# Substitutions in a nanobody against 5-hydroxyisourate hydrolase

The target is a bacterial 5-hydroxyisourate hydrolase: MAAPPPTISTHVLDLGRGEPATGVPVAIFRLSPAGQPELLGEMTTDPDGRVVDLLGGAELIAGDYQLVFDMAAYADDQGAEPAFFENLALGFRIDDVGRGYHVPLLLSPFGVSSYRGS

The starting nanobody, numbered sequentially like the target, is: EVQLQESGGGLVQAGGSLRLSCAASGRKRRIYLMGWFRQAPGKEREFVAEIALYDGKTYYADSVKGRFTISRDNAKNTVYLQMNSLKPEDTAVYYCAALAFSPDGSYYWGQGTQVTVSS

Here is the predicted structure of the unmutated complex.
């Protein structure tokens, strides 16, 4: 069996609640050759707070990517106070398309952390 | 749904300037990008300029870099396109465009405003 194709994934943990952040809207963009952001997908985190394939089955291509997390929508869905961090946009470059990339997000009421977990 | 209202088009001589405005209204969607596309008669709609509302970065087609500037009014979901050093080749209908969460990732479009540059 061939290995699954490389992709981009995320995992959102709500440290303020001690739980995965379910239902967080996540948009992923790549810059076109003309320099315009092109939307590649819009997904929401699953019950474990994950999006396992932000590319939705599309091929991983070298380029400049952006992830945009809609924290305000998440807070509204939870019936919580308005989020201090209304959104988070993460820009990163991928050159090696022979591997996958995992970009998790840790949320606190007044703190946000991300890193490359793979 | 997102509704877009353009204004500011018109007739101008080559070398002149125009400023387009686009106001977004509507109720239920976060807008990620706002910008401008244009369509000359017999041609496909082409990208002109865009601004990402979440971080303020701007993006331009090569044909307009250095001549056109996109900007926004942070308080009102309004974007502006300052068009300087206009050329006859810039003649087109200019459409405001907005990209928000949607089931199929489609842009929302304004009705368009005509820009005509005479030689």

However plausible they look, all structures and binding effects here are predictions, not measurements.

## Y32F

In the binder's CDR1, Tyr32 rests against the target's Ala27 and Phe29. Does Y32F weaken or strengthen predicted binding?

It weakens it greatly, leaving no reliable placement on the target. Only a hydroxyl is removed, so that group probably matters, though the starting contacts do not show why.

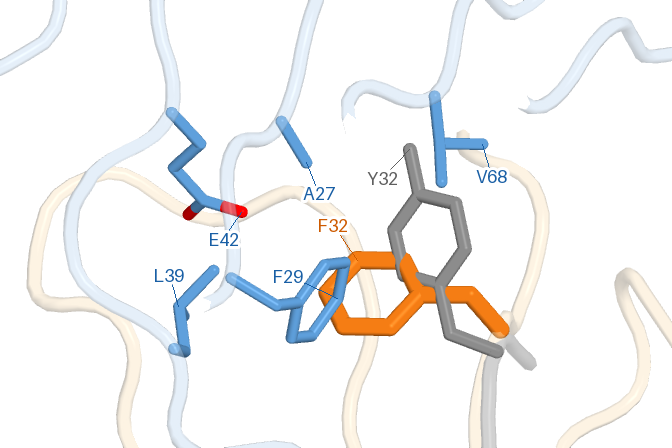
Y32F near target Ala27, Phe29, Leu39, Glu42 and Val68, with the old side chain gray, the new one orange and target residues blue. Throughout, dashed lines are the polar contacts of just the one model drawn; the description keeps to bonds found in a majority of the models.

## Y54F, F101K and D104G

The binder's Tyr54, in CDR2, hydrogen-bonds to target Gln66 and touches Val68 and Ala89. In CDR3, Phe101 lies against target Glu42 and makes a backbone hydrogen bond to it, while Asp104 has no lasting contact. Is a mutant with Y54F, F101K and D104G going to bind worse?

No, it is predicted to bind better, and becomes the template for further substitutions. Phe54 covers target Gln66, Val68, Asn87 and Ala89, Lys101 forms a salt bridge with target Asp70, and Gly104's backbone bonds to Glu42. Trading an acid for a base may suit this acidic patch, but no substitution can be credited alone.

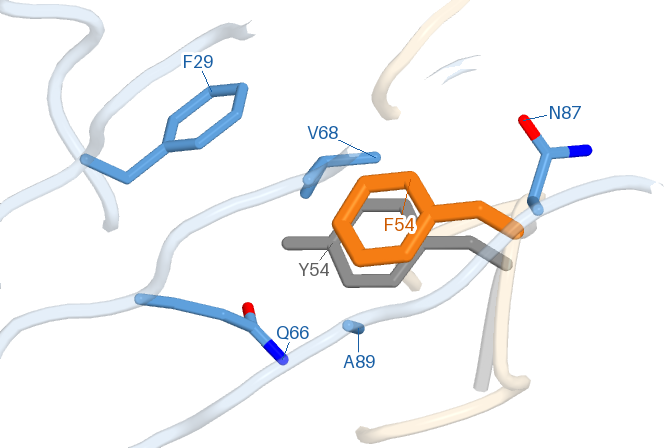
Y54F beside target Phe29, Gln66, Val68, Asn87 and Ala89.

## K28T

The binder's Lys28, in CDR1, has no persistent target contact. How does K28T affect recognition?

Predicted recognition improves, and this mutant becomes the template. Thr28 makes no persistent contact either, so the contacts leave the gain unexplained.

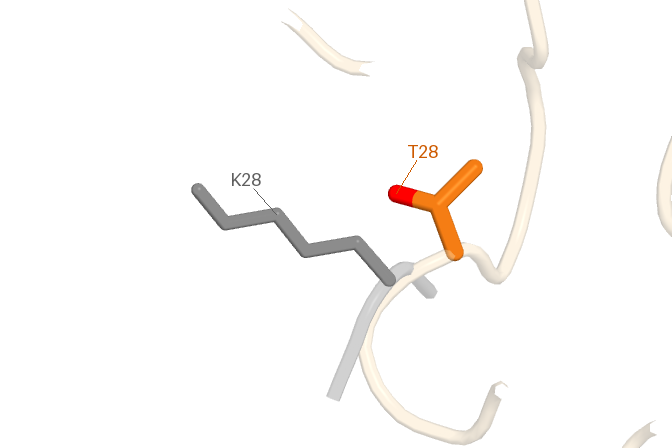
K28T, with no target residue near enough to draw.

## Y32K and L99I

The template's Tyr32 now touches target Ala27, Phe29, Leu39 and Glu42, hydrogen-bonding to the last, and its CDR3 Leu99 meets Phe29. Would Y32K with L99I be a gain or a loss?

A large predicted loss, with no dependable binding arrangement. Lysine could pair with a glutamate but lacks a ring to cover the hydrophobic residues nearby. L99I may also contribute.

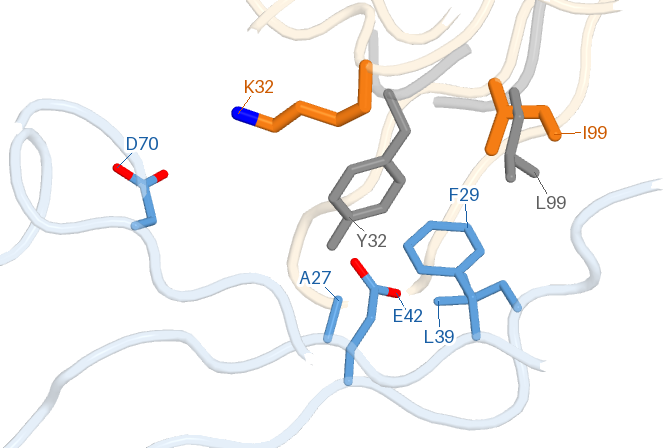
Y32K and L99I overlaid on the template's pose, near target Ala27, Phe29, Leu39, Glu42 and Asp70.

## L33R

The binder's Leu33, in CDR1, sits against target Pro37. Is the L33R mutant a better binder than the template?

No, it is predicted to be far poorer, and its position is uncertain. A long, charged side chain probably fits badly against this nonpolar surface.

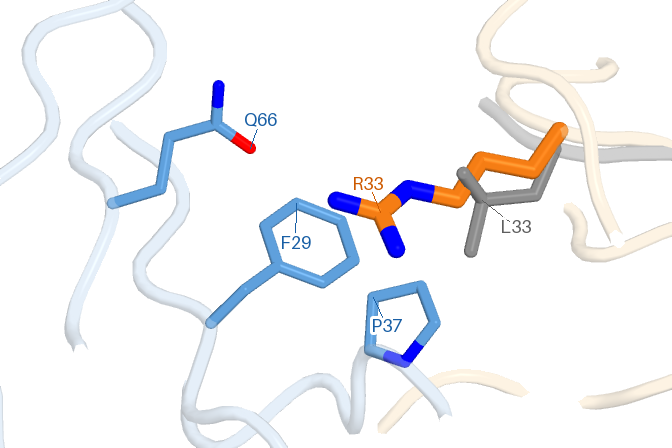
L33R overlaid on the template's pose, near target Phe29, Pro37 and Gln66.

## E50D and Y107H

The binder's Glu50, in CDR2, grazes target Gln36 and Pro37, and its CDR3 Tyr107 hydrogen-bonds to Gln36. Is E50D with Y107H better, worse or a tie?

Much worse in the prediction, with no trustworthy complex. Both side chains become shorter and may no longer reach Gln36, but their effects cannot be separated.

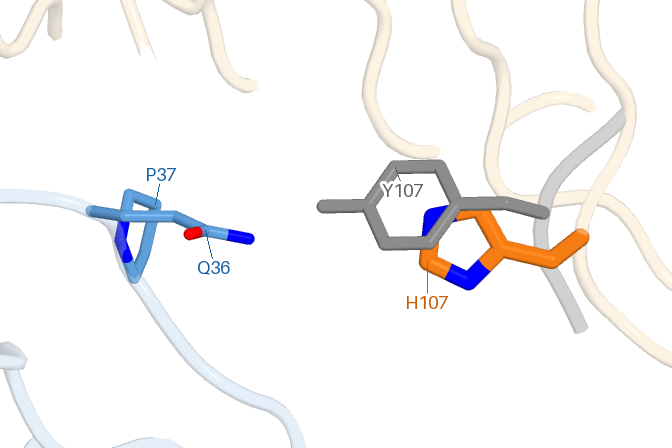
Y107H overlaid on the template's pose, near target Gln36 and Pro37.

## L99T and G105R

In CDR3, Leu99 contacts target Phe29, and Gly105 brushes target Leu39 and Glu42. Does L99T with G105R weaken or strengthen binding?

It sharply weakens predicted binding, and the nanobody shifts. Thr99 only skims Leu39, and Arg105 finds no stable partner. The binder's Arg30 gains a salt bridge to Glu42, but its framework residues Phe37 and Phe47 lose contacts with target Gln36 and Gly35, respectively. Reduced hydrophobic contact or a crowded loop could be responsible.

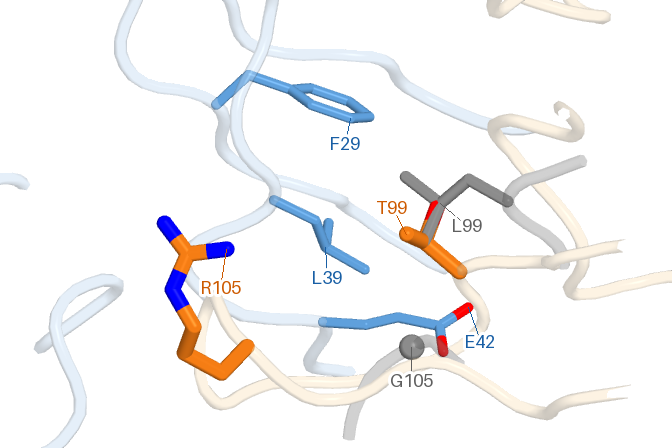
L99T and G105R near target Phe29, Leu39 and Glu42.

## F54S

The binder's Phe54 spans target Gln66, Val68, Asn87 and Ala89. Is the F54S mutant going to bind worse?

Yes, far worse by prediction, and it has no well-defined placement. Serine is probably too small to cover the strand surface that the ring occupies.

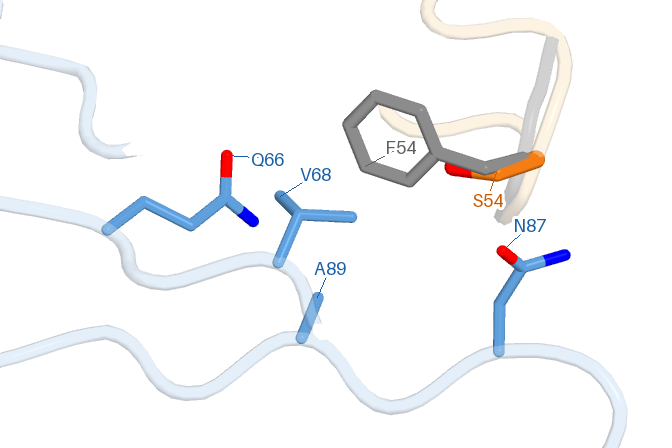
F54S overlaid on the template's pose, near target Gln66, Val68, Asn87 and Ala89.

## L33I

The binder's Leu33 leans on target Pro37. What does its isomer, introduced by L33I, do to recognition?

Predicted recognition suffers badly. Ile33 still touches Pro37, but the nanobody moves, and its Phe37 and Phe47 lose their hold on target Gly35 and Gln36. Isoleucine branches closer to the backbone, which suggests that shape matters here as well as hydrophobicity.

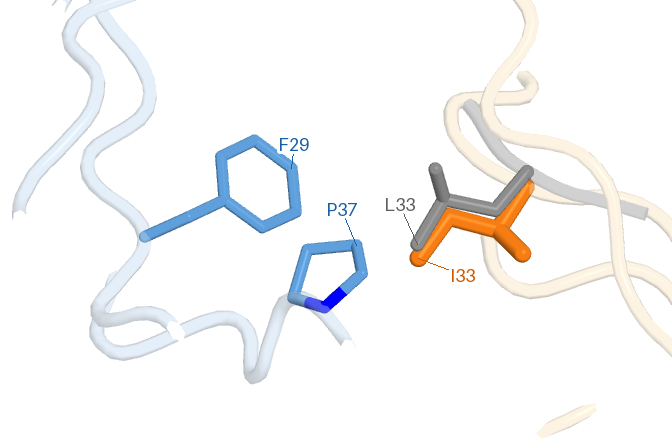
L33I beside target Phe29 and Pro37.

## S102G and P103S

In CDR3, Ser102's backbone hydrogen-bonds to target Glu42, which Pro103 just brushes. Would S102G with P103S be a gain or a loss?

A predicted gain, making this mutant the template. Gly102 and Ser103 keep the same contacts, while the binder's Tyr59 loses a hydrogen bond to target Gln66. A more flexible loop might settle more comfortably, though the contacts reveal no clear cause.

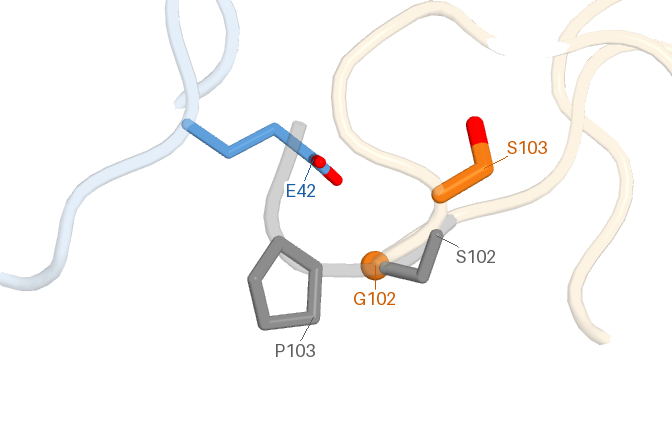
S102G and P103S beside target Glu42.

## L33F

The template's Leu33 now contacts both Phe29 and Pro37 on the target. Is the L33F mutant a better binder?

No, the two are predicted to be on par, so the template stays. Phe33 touches the same pair; the binder's Tyr59 regains its bond to Gln66, while Tyr32 loses target Leu39. Like leucine, phenylalanine is nonpolar and unbranched at its first side-chain carbon, which may explain the tolerance.

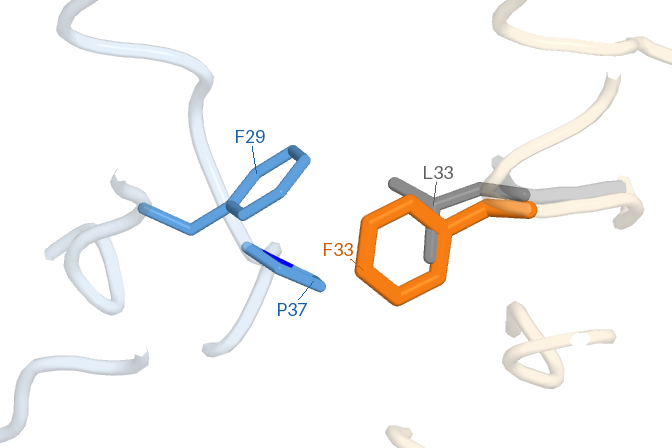
L33F beside target Phe29 and Pro37.

## L33F and L53W

The binder's Leu33 meets target Phe29 and Pro37, whereas Leu53 in CDR2 has no regular target contact. Is L33F with L53W better, worse or a tie?

Far worse, as modelled. Phe33 additionally reaches target Leu31 and Trp53 finds no lasting partner, while the binder's Tyr32 loses target Leu39 and Glu42. Since L33F alone is tolerated, the bulky tryptophan is implicated, perhaps by disturbing neighbouring loops.

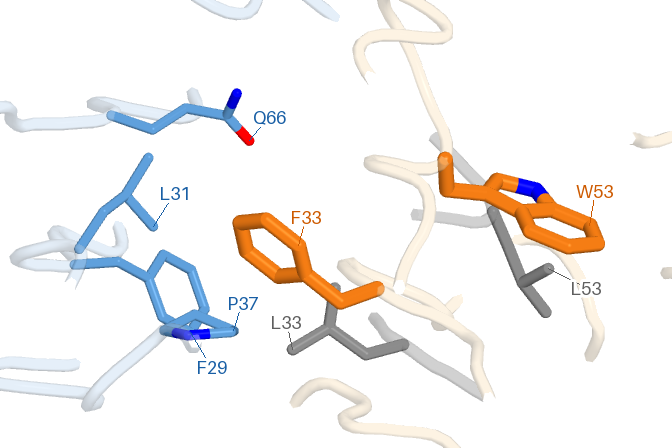
L33F and L53W near target Phe29, Leu31, Pro37 and Gln66.

## L33F and K57S

Unlike Leu33, which touches target Phe29 and Pro37, the binder's Lys57 in CDR2 has no sustained contact. Does L33F with K57S weaken or strengthen binding?

Neither; predicted binding holds about steady, and the template is kept. Phe33 retains both partners, Ser57 gains none, and the binder's Tyr59 replaces its Asp55 in bonding to target Gln66. The lysine appears dispensable.

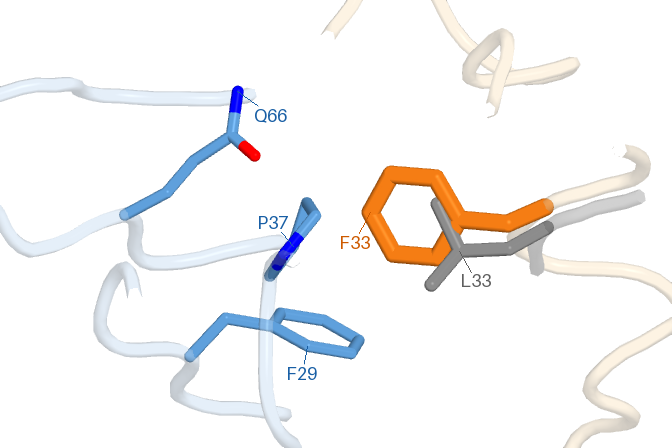
L33F near target Phe29, Pro37 and Gln66.

## L53W and K57S

Neither Leu53 nor Lys57 of the binder consistently touches the target. Is a mutant with L53W and K57S going to bind worse?

Yes, it is predicted to bind worse. Neither new residue engages the target, and Tyr59 again takes over Gln66 from Asp55. Because K57S is tolerated alongside L33F, tryptophan is the likelier cause, presumably acting indirectly.

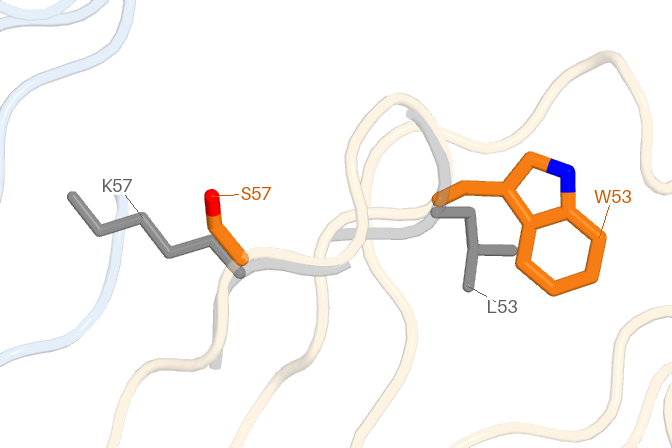
K57S and L53W, with no target residue close enough to show.

## Y32S and Y107H

The binder's Tyr32 covers target Ala27, Phe29 and Leu39 and both touches and hydrogen-bonds to Glu42; its Tyr107 bonds to target Gln36. How do Y32S and Y107H affect recognition?

Predicted recognition suffers severely, and no convincing complex emerges. Serine keeps a hydroxyl but lacks tyrosine's reach and broad face. Histidine may add to the damage, though it is never tested alone.

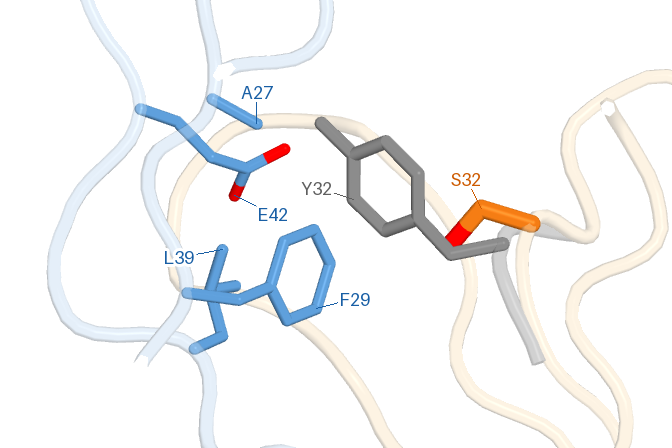
Y32S overlaid on the template's pose, near target Ala27, Phe29, Leu39 and Glu42.

## F54Y

The binder's Phe54 lies across target Gln66, Val68, Asn87 and Ala89. Would restoring the original tyrosine with F54Y be a gain or a loss?

Neither one in the prediction, so Phe54 stays. Tyr54 keeps these contacts and adds a hydrogen bond to Gln66. The ring seems to be what counts, perhaps because the new bond merely replaces one with water.

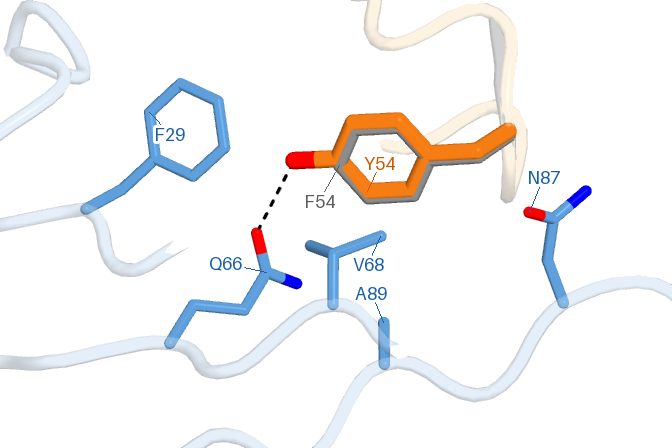
F54Y beside target Phe29, Gln66, Val68, Asn87 and Ala89.

## F54I and Y59S

In CDR2, Phe54 covers target Gln66, Val68, Asn87 and Ala89, and Tyr59 rests on target Leu31 and Pro37. Is a mutant with F54I and Y59S a better binder than the template?

No, it is predicted to be much poorer, with no credible placement. Removing both rings probably sacrifices too much contact surface, although each substitution's share is unknown.

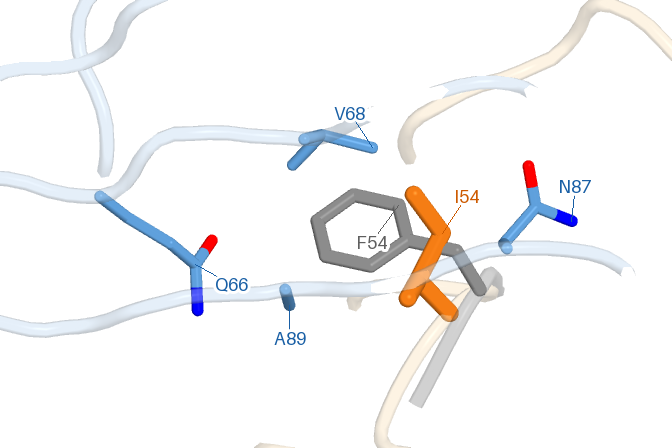
F54I overlaid on the template's pose, near target Gln66, Val68, Asn87 and Ala89.

## What this target wants

The best design carries K28T, Y54F, F101K, S102G, P103S and D104G, and is predicted to bind far better than the starting nanobody: EVQLQESGGGLVQAGGSLRLSCAASGRTRRIYLMGWFRQAPGKEREFVAEIALFDGKTYYADSVKGRFTISRDNAKNTVYLQMNSLKPEDTAVYYCAALAKGSGGSYYWGQGTQVTVSS

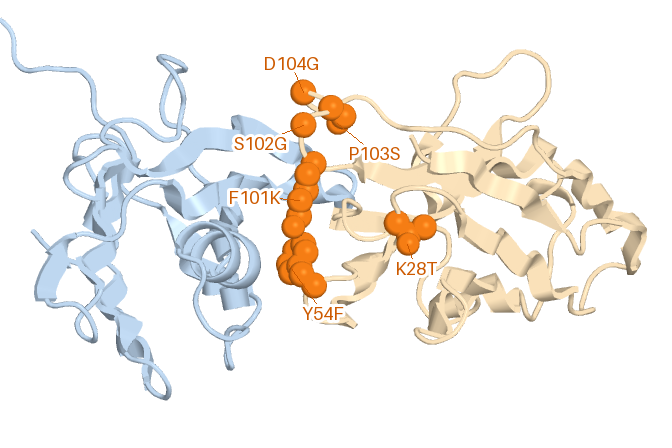
The final complex, with the target pale blue, the binder pale orange and side chains that differ from the start as orange spheres.

The predictions favor aromatic and nonpolar side chains over the target's exposed strands. Binder position 32 needs tyrosine, which covers target Ala27, Phe29 and Leu39 while bonding to Glu42. Position 33 takes leucine or phenylalanine against Phe29 and Pro37, and position 54 takes phenylalanine or tyrosine over Gln66, Val68, Asn87 and Ala89.

The favored design also keeps Tyr59, Leu99 and Tyr107, though these are only ever replaced in combination, and its framework Phe37 and Phe47 sit against the target's Gly35–Gln36 segment. Polar contacts complete the interface: binder Asp55 reaches target Gln66, and a glycine-rich CDR3 offers Lys101 to target Asp70 and its backbone to Glu42.

The predictions argue against removing Tyr32's hydroxyl, placing arginine or isoleucine at 33, shrinking position 54 to serine, or adding tryptophan at 53. Even substitutions that look conservative, or lie outside the direct contacts, can be costly in these models.